User: What chemical problem does this site on a thioredoxin domain-containing protein from Planctomycetota pose?

Model: It mixes exposed nonpolar groups, including a tryptophan and a proline, with backbone polar groups and several acidic side chains. A binder has to cover the greasy parts without burying polar atoms that lack a partner. All structures and outcomes here are computed, and none comes from an assay.

User: The target sequence is: MPRADRPDVKLEVIDEQGFAAALRRHRGKVVLVDFWATWCGPCVELFPHTVQLHRRLGDQGLAVISVSLDDPVDDRADVLEFLTHQDATFENFVSRYGAGTKSIEVFEIVDGAVPHFKLYDRHGKLQKTFASGSEGIDPAQIDLAVKALLKNM

The starting design, a 94-residue helical minibinder, is: DRERRERERRLLREMERLLREYEEYLRLLERVRDPREIGRIFRELRRLNARFNRLARRTKSARFRELEEEWFEYFLEFQRYQKEYWLWERARRQ

Co-folded model of the target and the binder:
């Protein structure tokens, strides 16, 4: 089986301490965090946009992190399969706490729903949150915010 | 192609069955008060959503779009239940 050109897509379980550490590893970069789940249709529809941002802006100082709220044991294979299909070669995590209240609390998903995005500046400061509402999330608004922060060296 | 149409029909029947099961769980959720049962129903609804989303990637027929729209409305209803339950739990802990 010749797999020399297949990207290595990885998935790890994460808690609040690991999430904070991941953000620290990317200090100096603008960080977009995509909170999603395989059971969330709108999340699945938006995910290719996140992958596209990584491809286009990764070498300009954007880091992408995904955090799935699927079950870290029961759904791990399905999450990895989806990420592999998407060629998601950035850092990917599944919450240790799954879809429960604990995930909402520790990741501060203020509307309690996915899709949910967090955007951090190069100093690790949260600059913007994109949360589900009645109108949904506009990917163009994510693009504008990301590009604005990338200009701030 | 007869085989392609037959596969699409089987897929659509599966999606319709999932939709009916999903609706049944949503109606059950309206009546249940026990937190353990609510949690179980949430897990079942998430499993059905994930399965539907996997199947939905395999066809683009007009019939599929009708099912997808109905499914989306049920998903919004499920998200509303989850959000209200999480807010209730948080308030209770304070």
């Amino acid at each position: 089986m010749p797999r020399a050109d297949r990207p290595d897509v990885k998935l790890e379980v994460i808690d609040e301490q690991g999430f904070a550490a991941a953000l620290r590893r990317h200090r100096g970069k603008v960080v977009l965090v995509d909170f999603w789940a395989t059971w969330c249709g709108p999340c699945v529809e938006l995910f290719p946009h996140t992958v596209q941002l990584h491809r286009r802006l990764g070498d300009q100082g954007l880091a992408v992190i995904s955090v799935s709220l699927d079950d870290p044991v029961d759904d791990r294979a399905d999450v990895l399969e989806f990420l592999t299909h998407q060629d998601a070669t950035f850092e990917n995590f599944v919450s240790r706490y799954g879809a429960g209240t604990k995930s909402i609390e520790v990741f501060e998903i203020v509307d309690g729903a996915v899709p949910h995005f967090k955007l951090y500046d190069r100093h690790g400061k949260l600059q913007k949150t994109f949360a589900s509402g009645s109108e949904g999330i506009d990917p163009a608004q994510i693009d504008l915010a990301v590009k604005a922060l990338l200009k701030n060296m | 192609d007869r085989e392609r149409r037959e596969r699409e029909r089987r897929l659509l029947r599966e999606m319709e069955r999932l939709l009916r099961e999903y609706e049944e769980y949503l109606r059950l959720l309206e009546r249940v008060r026990d937190p353990r049962e609510i949690g179980r129903i949430f897990r079942e609804l998430r499993r059905l959503n994930a399965r539907f989303n996997r199947l939905a990637r395999r066809t683009k027929s007009a019939r599929f779009r009708e099912l997808e729209e109905e499914w989306f409305e049920y998903f919004l209803e499920f998200q509303r239940y989850q959000k209200e339950y999480w807010l209730w739990e948080r308030a209770r802990r304070q």

After R58L, does the binder attach better?

Model: Yes, it is predicted to attach better, and this candidate becomes the current lead. Neither Arg58 nor Leu58, in binder helix 2, keeps a steady contact with the target, so contacts don't explain the gain.

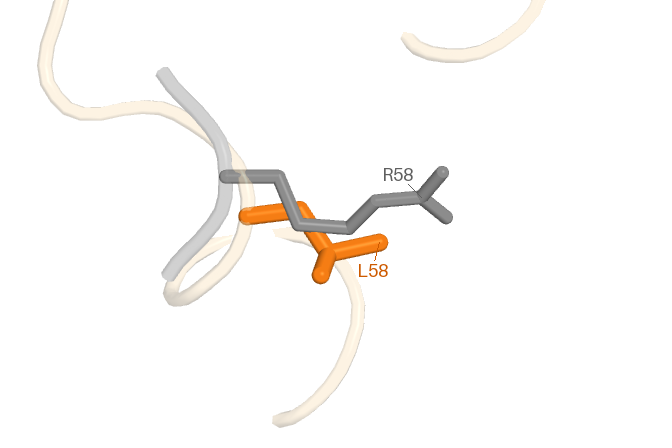
R58L, with no target residue near enough to draw; close-ups show old side chains in gray, new ones in orange and target residues in blue. Each close-up shows one of several predicted models, with close polar atoms joined by dashes; the text follows the consensus of the predictions, so the two can differ.

User: Does R57Y/W86F weaken or strengthen binding?

Model: It weakens predicted binding, so the lead stands. In binder helix 2, Arg57 grazes target Val44 and Phe82, while Tyr57 only brushes His85. In helix 3, Phe86 keeps the tryptophan's packing on target Thr101 and Ile104 but loses Gly112. Binder Arg54 gains a salt bridge to target Glu81. Neither substitution can be blamed alone.

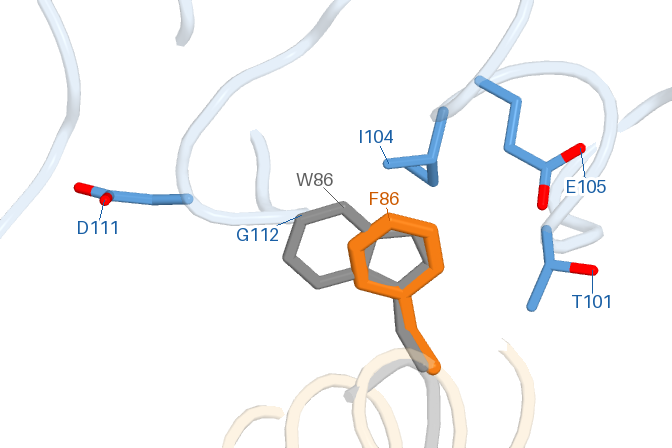
W86F beside target Thr101, Ile104 and Gly112.

User: What does R57Y/F72N/L76A do to complex formation?

Model: Complex formation is predicted to be strongly disfavoured, with no reliable pose. In the lead, binder Phe72 in helix 3 rests on target Pro42, Arg57 is marginal and Leu76 has no steady target contact. Shrinking two nonpolar side chains together might cost packing, but the cause is unresolved.

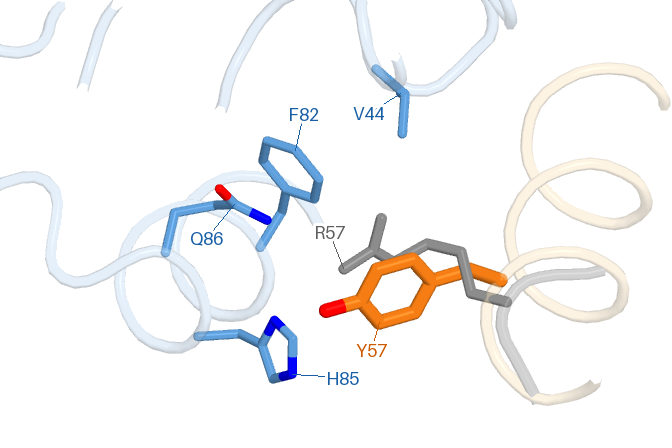
R57Y near target Val44, Phe82 and His85, with the variant laid onto the lead's pose.

User: Would R90V/R93H make the binder worse or better?

Model: Much worse, by prediction, and its placement becomes uncertain. Near the end of binder helix 3, Arg93 forms a salt bridge with target Glu105, which Arg90 also skims. Valine and mostly neutral histidine would remove positive charge facing that acid, a plausible cost.

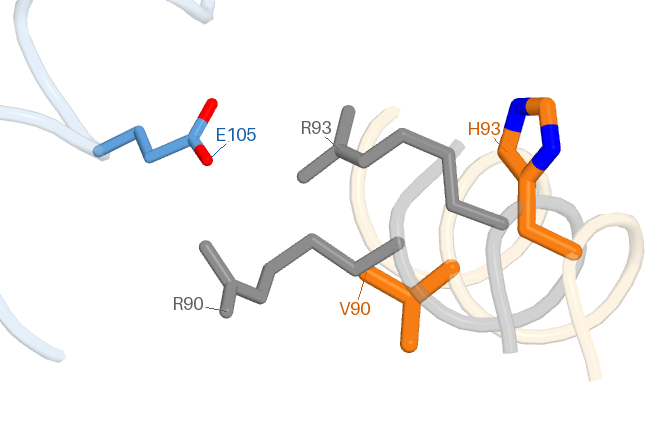
R90V/R93H near target Glu105, with the variant laid onto the lead's pose.

User: Would N49Q/F75Y/E89Q lose grip on the target?

Model: Yes, its predicted grip loosens sharply, leaving no trustworthy pose. In the lead, binder Asn49 in helix 2 lies against target Trp39. In helix 3, Phe75 covers target Trp39, Cys40 and Pro42, and Glu89 hydrogen-bonds to Thr101. A longer amide or an added hydroxyl could crowd the Trp39 region, though all three changes remain suspects.

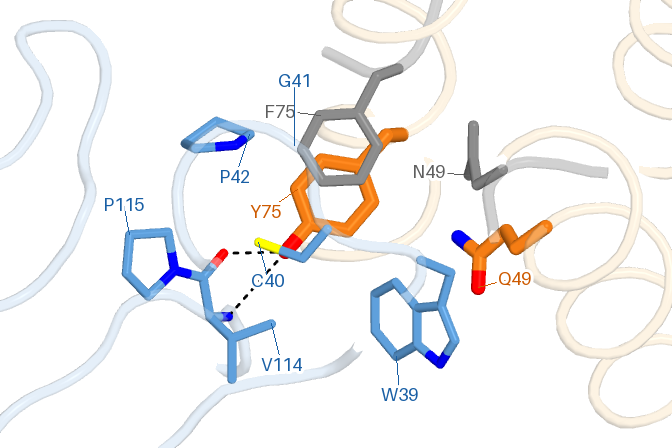
N49Q and F75Y around target Trp39, Cys40 and Pro42.

User: Does the binder attach better after R46K/F72W?

Model: No, it is predicted to attach far less well, and no dependable arrangement emerges. Binder Arg46 in helix 2 packs against target Trp39 and Ala99, and Phe72 against Pro42. Lysine lacks arginine's flat guanidinium group and tryptophan needs more room than phenylalanine, so either might spoil the fit.

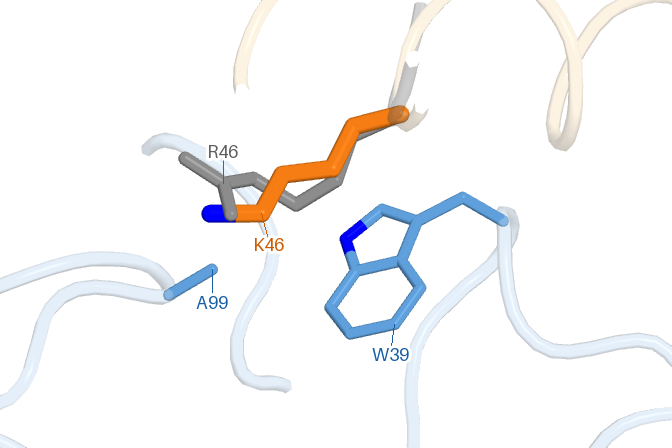
R46K beside target Trp39 and Ala99.

User: Does R57Y/T59S strengthen or weaken binding?

Model: It weakens it in the prediction. Binder Tyr57 again trades slight contact with target Val44 and Phe82 for slight contact with His85. Position 59, also in helix 2, has no steady target contact as threonine or serine. These small differences explain little.

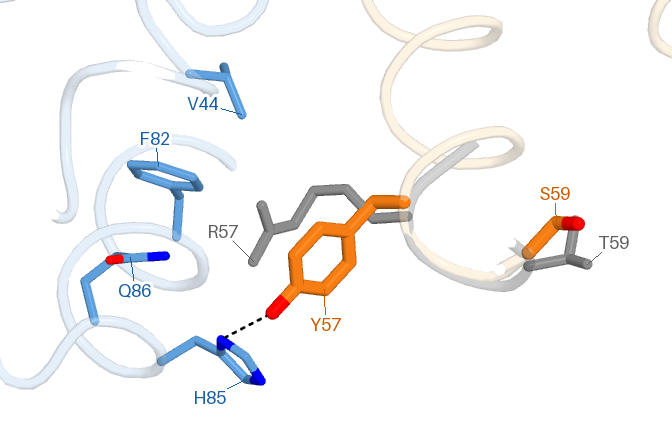
R57Y/T59S, with target Val44, Phe82 and His85.

User: How does N49G/W86F affect complex formation?

Model: It is predicted to be strongly favoured, and this candidate is now the lead. Where binder Asn49 presses on target Trp39, Gly49 only grazes Thr38 and Trp39. Phe86 retains target Thr101 and Ile104 but not Gly112. Binder Phe72 adds packing on target Gly41 and Glu45, and Arg54 pairs with Glu81. Removing a side chain may let the helices settle closer, although Gly49 is never tested alone.

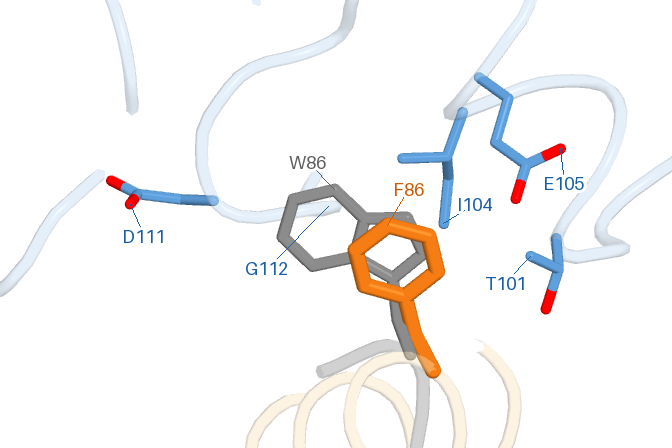
W86F with target Thr101, Ile104 and Gly112.

User: Would A50S/R57Y/K83E make it worse or better?

Model: Better, as modelled, and all three carry forward. In binder helix 2, Ser50 keeps alanine's packing on target Thr38 and Trp39, adding hydrogen bonds to Thr38 and the Trp39 backbone. Arg57 rests on target Phe82, whereas Tyr57 covers Phe82 and His85 and hydrogen-bonds to Glu81. In helix 3, Glu83 packs on target Ala113, giving up lysine's salt bridge to Asp111. Binder Arg54 loses its bridge to target Asp78. The new hydrogen bonds may outweigh these losses, and tyrosine's fit seems to depend on its surroundings.

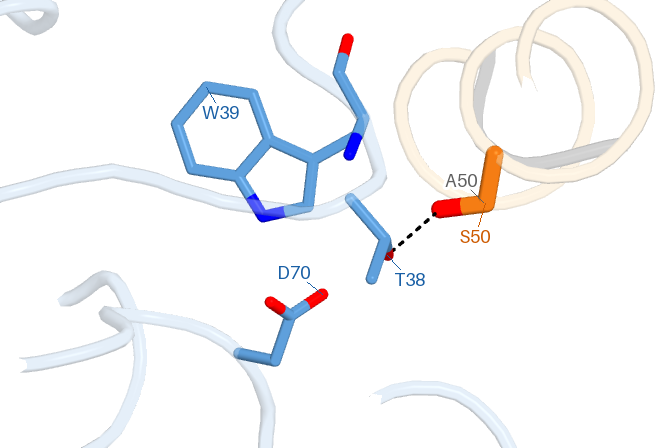
A50S beside target Thr38 and Trp39.

User: Would F72N loosen its grip?

Model: No, the predicted grip stays about the same, and the lead is kept. Binder Phe72 packs on target Gly41, Pro42 and Glu45, while Asn72 hardly reaches Glu45. Binder Ser50 and Trp71 also lose packing on target Trp39 and Gly41, respectively. The ring at 72 appears dispensable in this design.

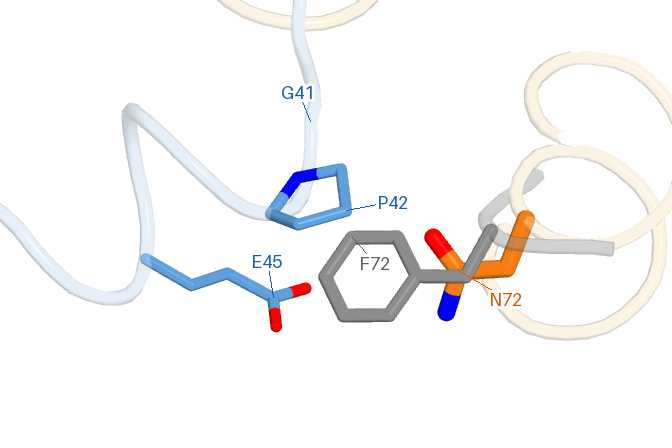
F72N with target Gly41, Pro42 and Glu45.

User: After Y57R/K60R/F75L, does it attach better?

Model: No, predicted attachment is far poorer. Binder Arg57 keeps target Phe82 but loses Glu81 and His85. In the binder's loop, Arg60 loses lysine's faint touch on His85. Leu75 still meets target Trp39, Cys40 and Pro42, though perhaps less fully than a ring. Binder Arg54 regains target Asp78, but Glu83 leaves Ala113, and binder Glu68 and Glu83 sit near target acids Glu45 and Asp111. Lost tyrosine contacts and repulsion could both contribute.

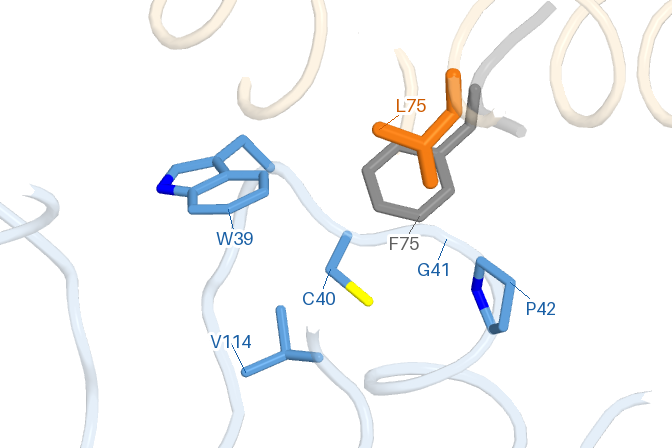
F75L against target Trp39, Cys40 and Pro42.

User: Does Y57T/Q82L/F86E weaken or strengthen binding?

Model: It greatly weakens computed binding. Binder Thr57 holds none of tyrosine's contacts, and Leu82 in helix 3 loses glutamine's packing on target Trp39. Glu86 keeps target Thr101 but loses Ile104, a nonpolar partner ill suited to a carboxylate. Binder Glu83 and Glu89 lose their contacts with target Ala113 and Thr101. Arg54 recovers target Asp78, apparently too little to offset so much lost packing.

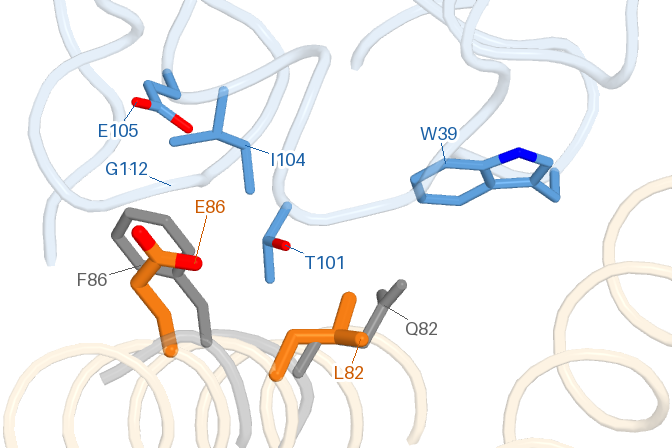
Q82L and F86E near target Trp39, Thr101 and Ile104.

User: What is the effect of W71F/F72N/E83A on complex formation?

Model: It is predicted to be favoured, making this the current lead. In binder helix 3, Phe71 only skims target Trp39 and Gly41, where tryptophan packs on Gly41. Asn72 retains target Gly41 and Pro42 and now hydrogen-bonds to Glu45. Ala83 gives up packing on target Ala113 and removes an acid near Asp111.

Binder Tyr57 and Phe86 gain target Val44 and Gly112. However, binder Ser50 and Asn53 lose packing on target Trp39 and Val44, and Glu68 lies near target Glu45. Since F72N alone changes little, the gain presumably needs at least one of its companions.

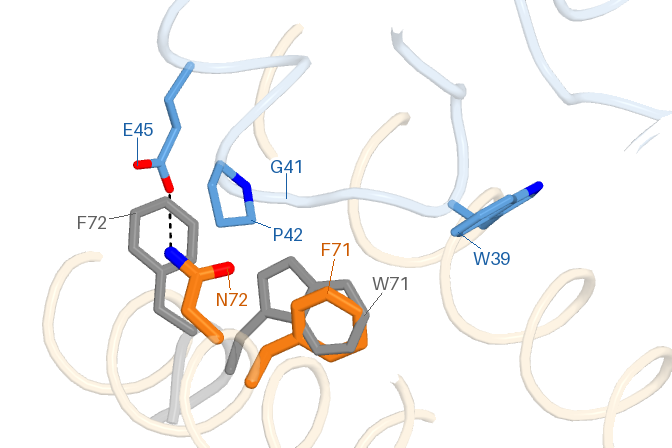
W71F and F72N near target Trp39, Gly41, Pro42 and Glu45.

User: Would R4E/K60Q/E68I be worse or better?

Model: Neither, in the prediction, so the lead stays. Binder positions 4, in helix 1, and 60 have no steady target contact before or after. Ile68 in helix 3 removes the like-charge pairing with target Glu45 and barely reaches it. Binder Asn53 gains a hydrogen bond to the target's Trp39 backbone, and Phe86 swaps Gly112 for Glu105. Relieving that repulsion brings no evident benefit in this combination.

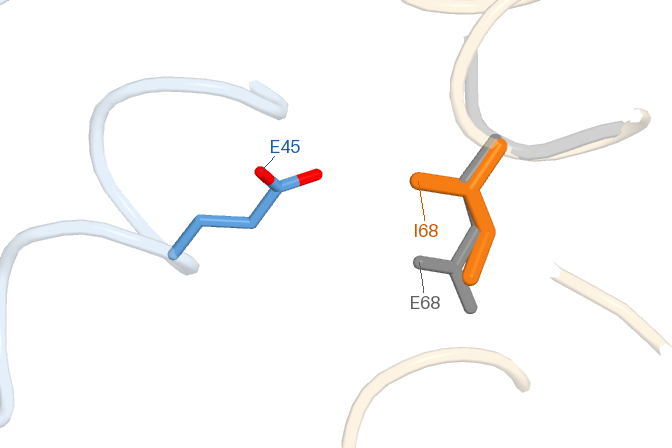
E68I beside target Glu45.

User: Would E23R/R54K/F64V lose grip?

Model: No, its modelled grip is roughly unchanged, and the lead is retained. Binder positions 23 and 64, in helices 1 and 3, make no lasting target contact either way. Lys54 preserves arginine's salt bridge to target Glu81 without the packing, and binder Ser50 regains packing on target Trp39. Either positive side chain seems adequate.

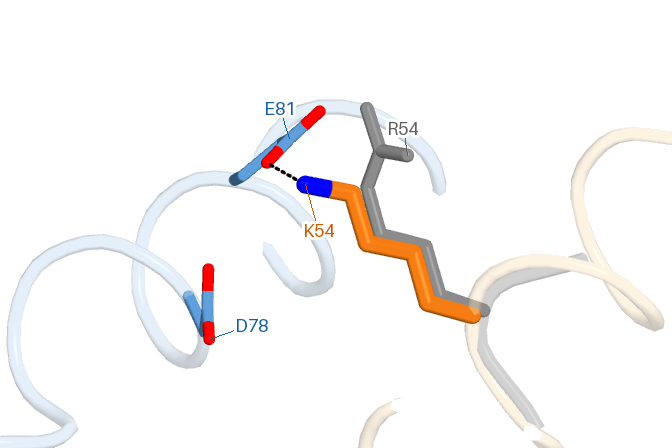
R54K near target Asp78 and Glu81.

User: Which design is best overall?

Model: The lead from W71F/F72N/E83A, which has a confidently modelled interface and is predicted to bind far better than the start. In all, it carries N49G/A50S/R57Y/R58L/W71F/F72N/K83A/W86F.

Its sequence is: DRERRERERRLLREMERLLREYEEYLRLLERVRDPREIGRIFRELRRLGSRFNRLAYLTKSARFRELEEEFNEYFLEFQRYQAEYFLWERARRQ

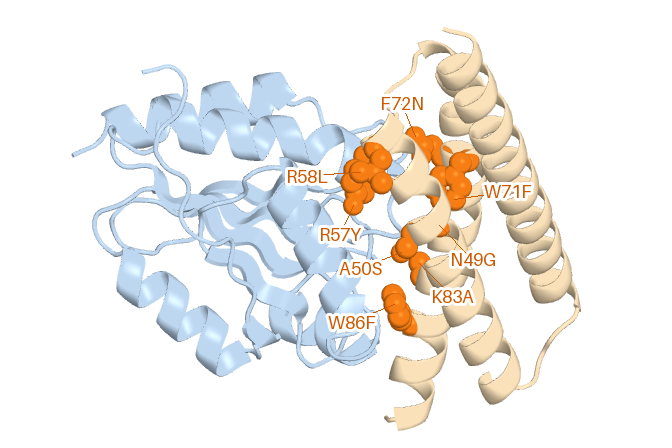
The final complex, with the target pale blue, the binder pale orange and side chains that differ from the start as orange spheres.

User: What does this target want from a binder?

Model: The predictions favor close coverage of target Thr38 through Pro42, using binder Arg46, Phe75, a minimal residue at 49, and hydrogen bonds from Ser50 and Asn53. Position 72 accepts phenylalanine or, in the later designs, asparagine.

On one flank, they favor a positive residue at binder 54 for target Glu81, with Tyr57 over Val44, Phe82 and His85 once the surroundings suit it. On the other, they favor an aromatic ring at binder 86 on target Thr101 and Ile104, with binder Gln79 hydrogen-bonding to the Val114 backbone and Glu89 to Thr101.

Changes to avoid include extra bulk at binder 49 or 72, replacing Arg46 or Phe75, shortening Tyr57, an acid at 86, and removing both Arg90 and Arg93. Each warning comes from combined substitutions, so individual blame remains uncertain.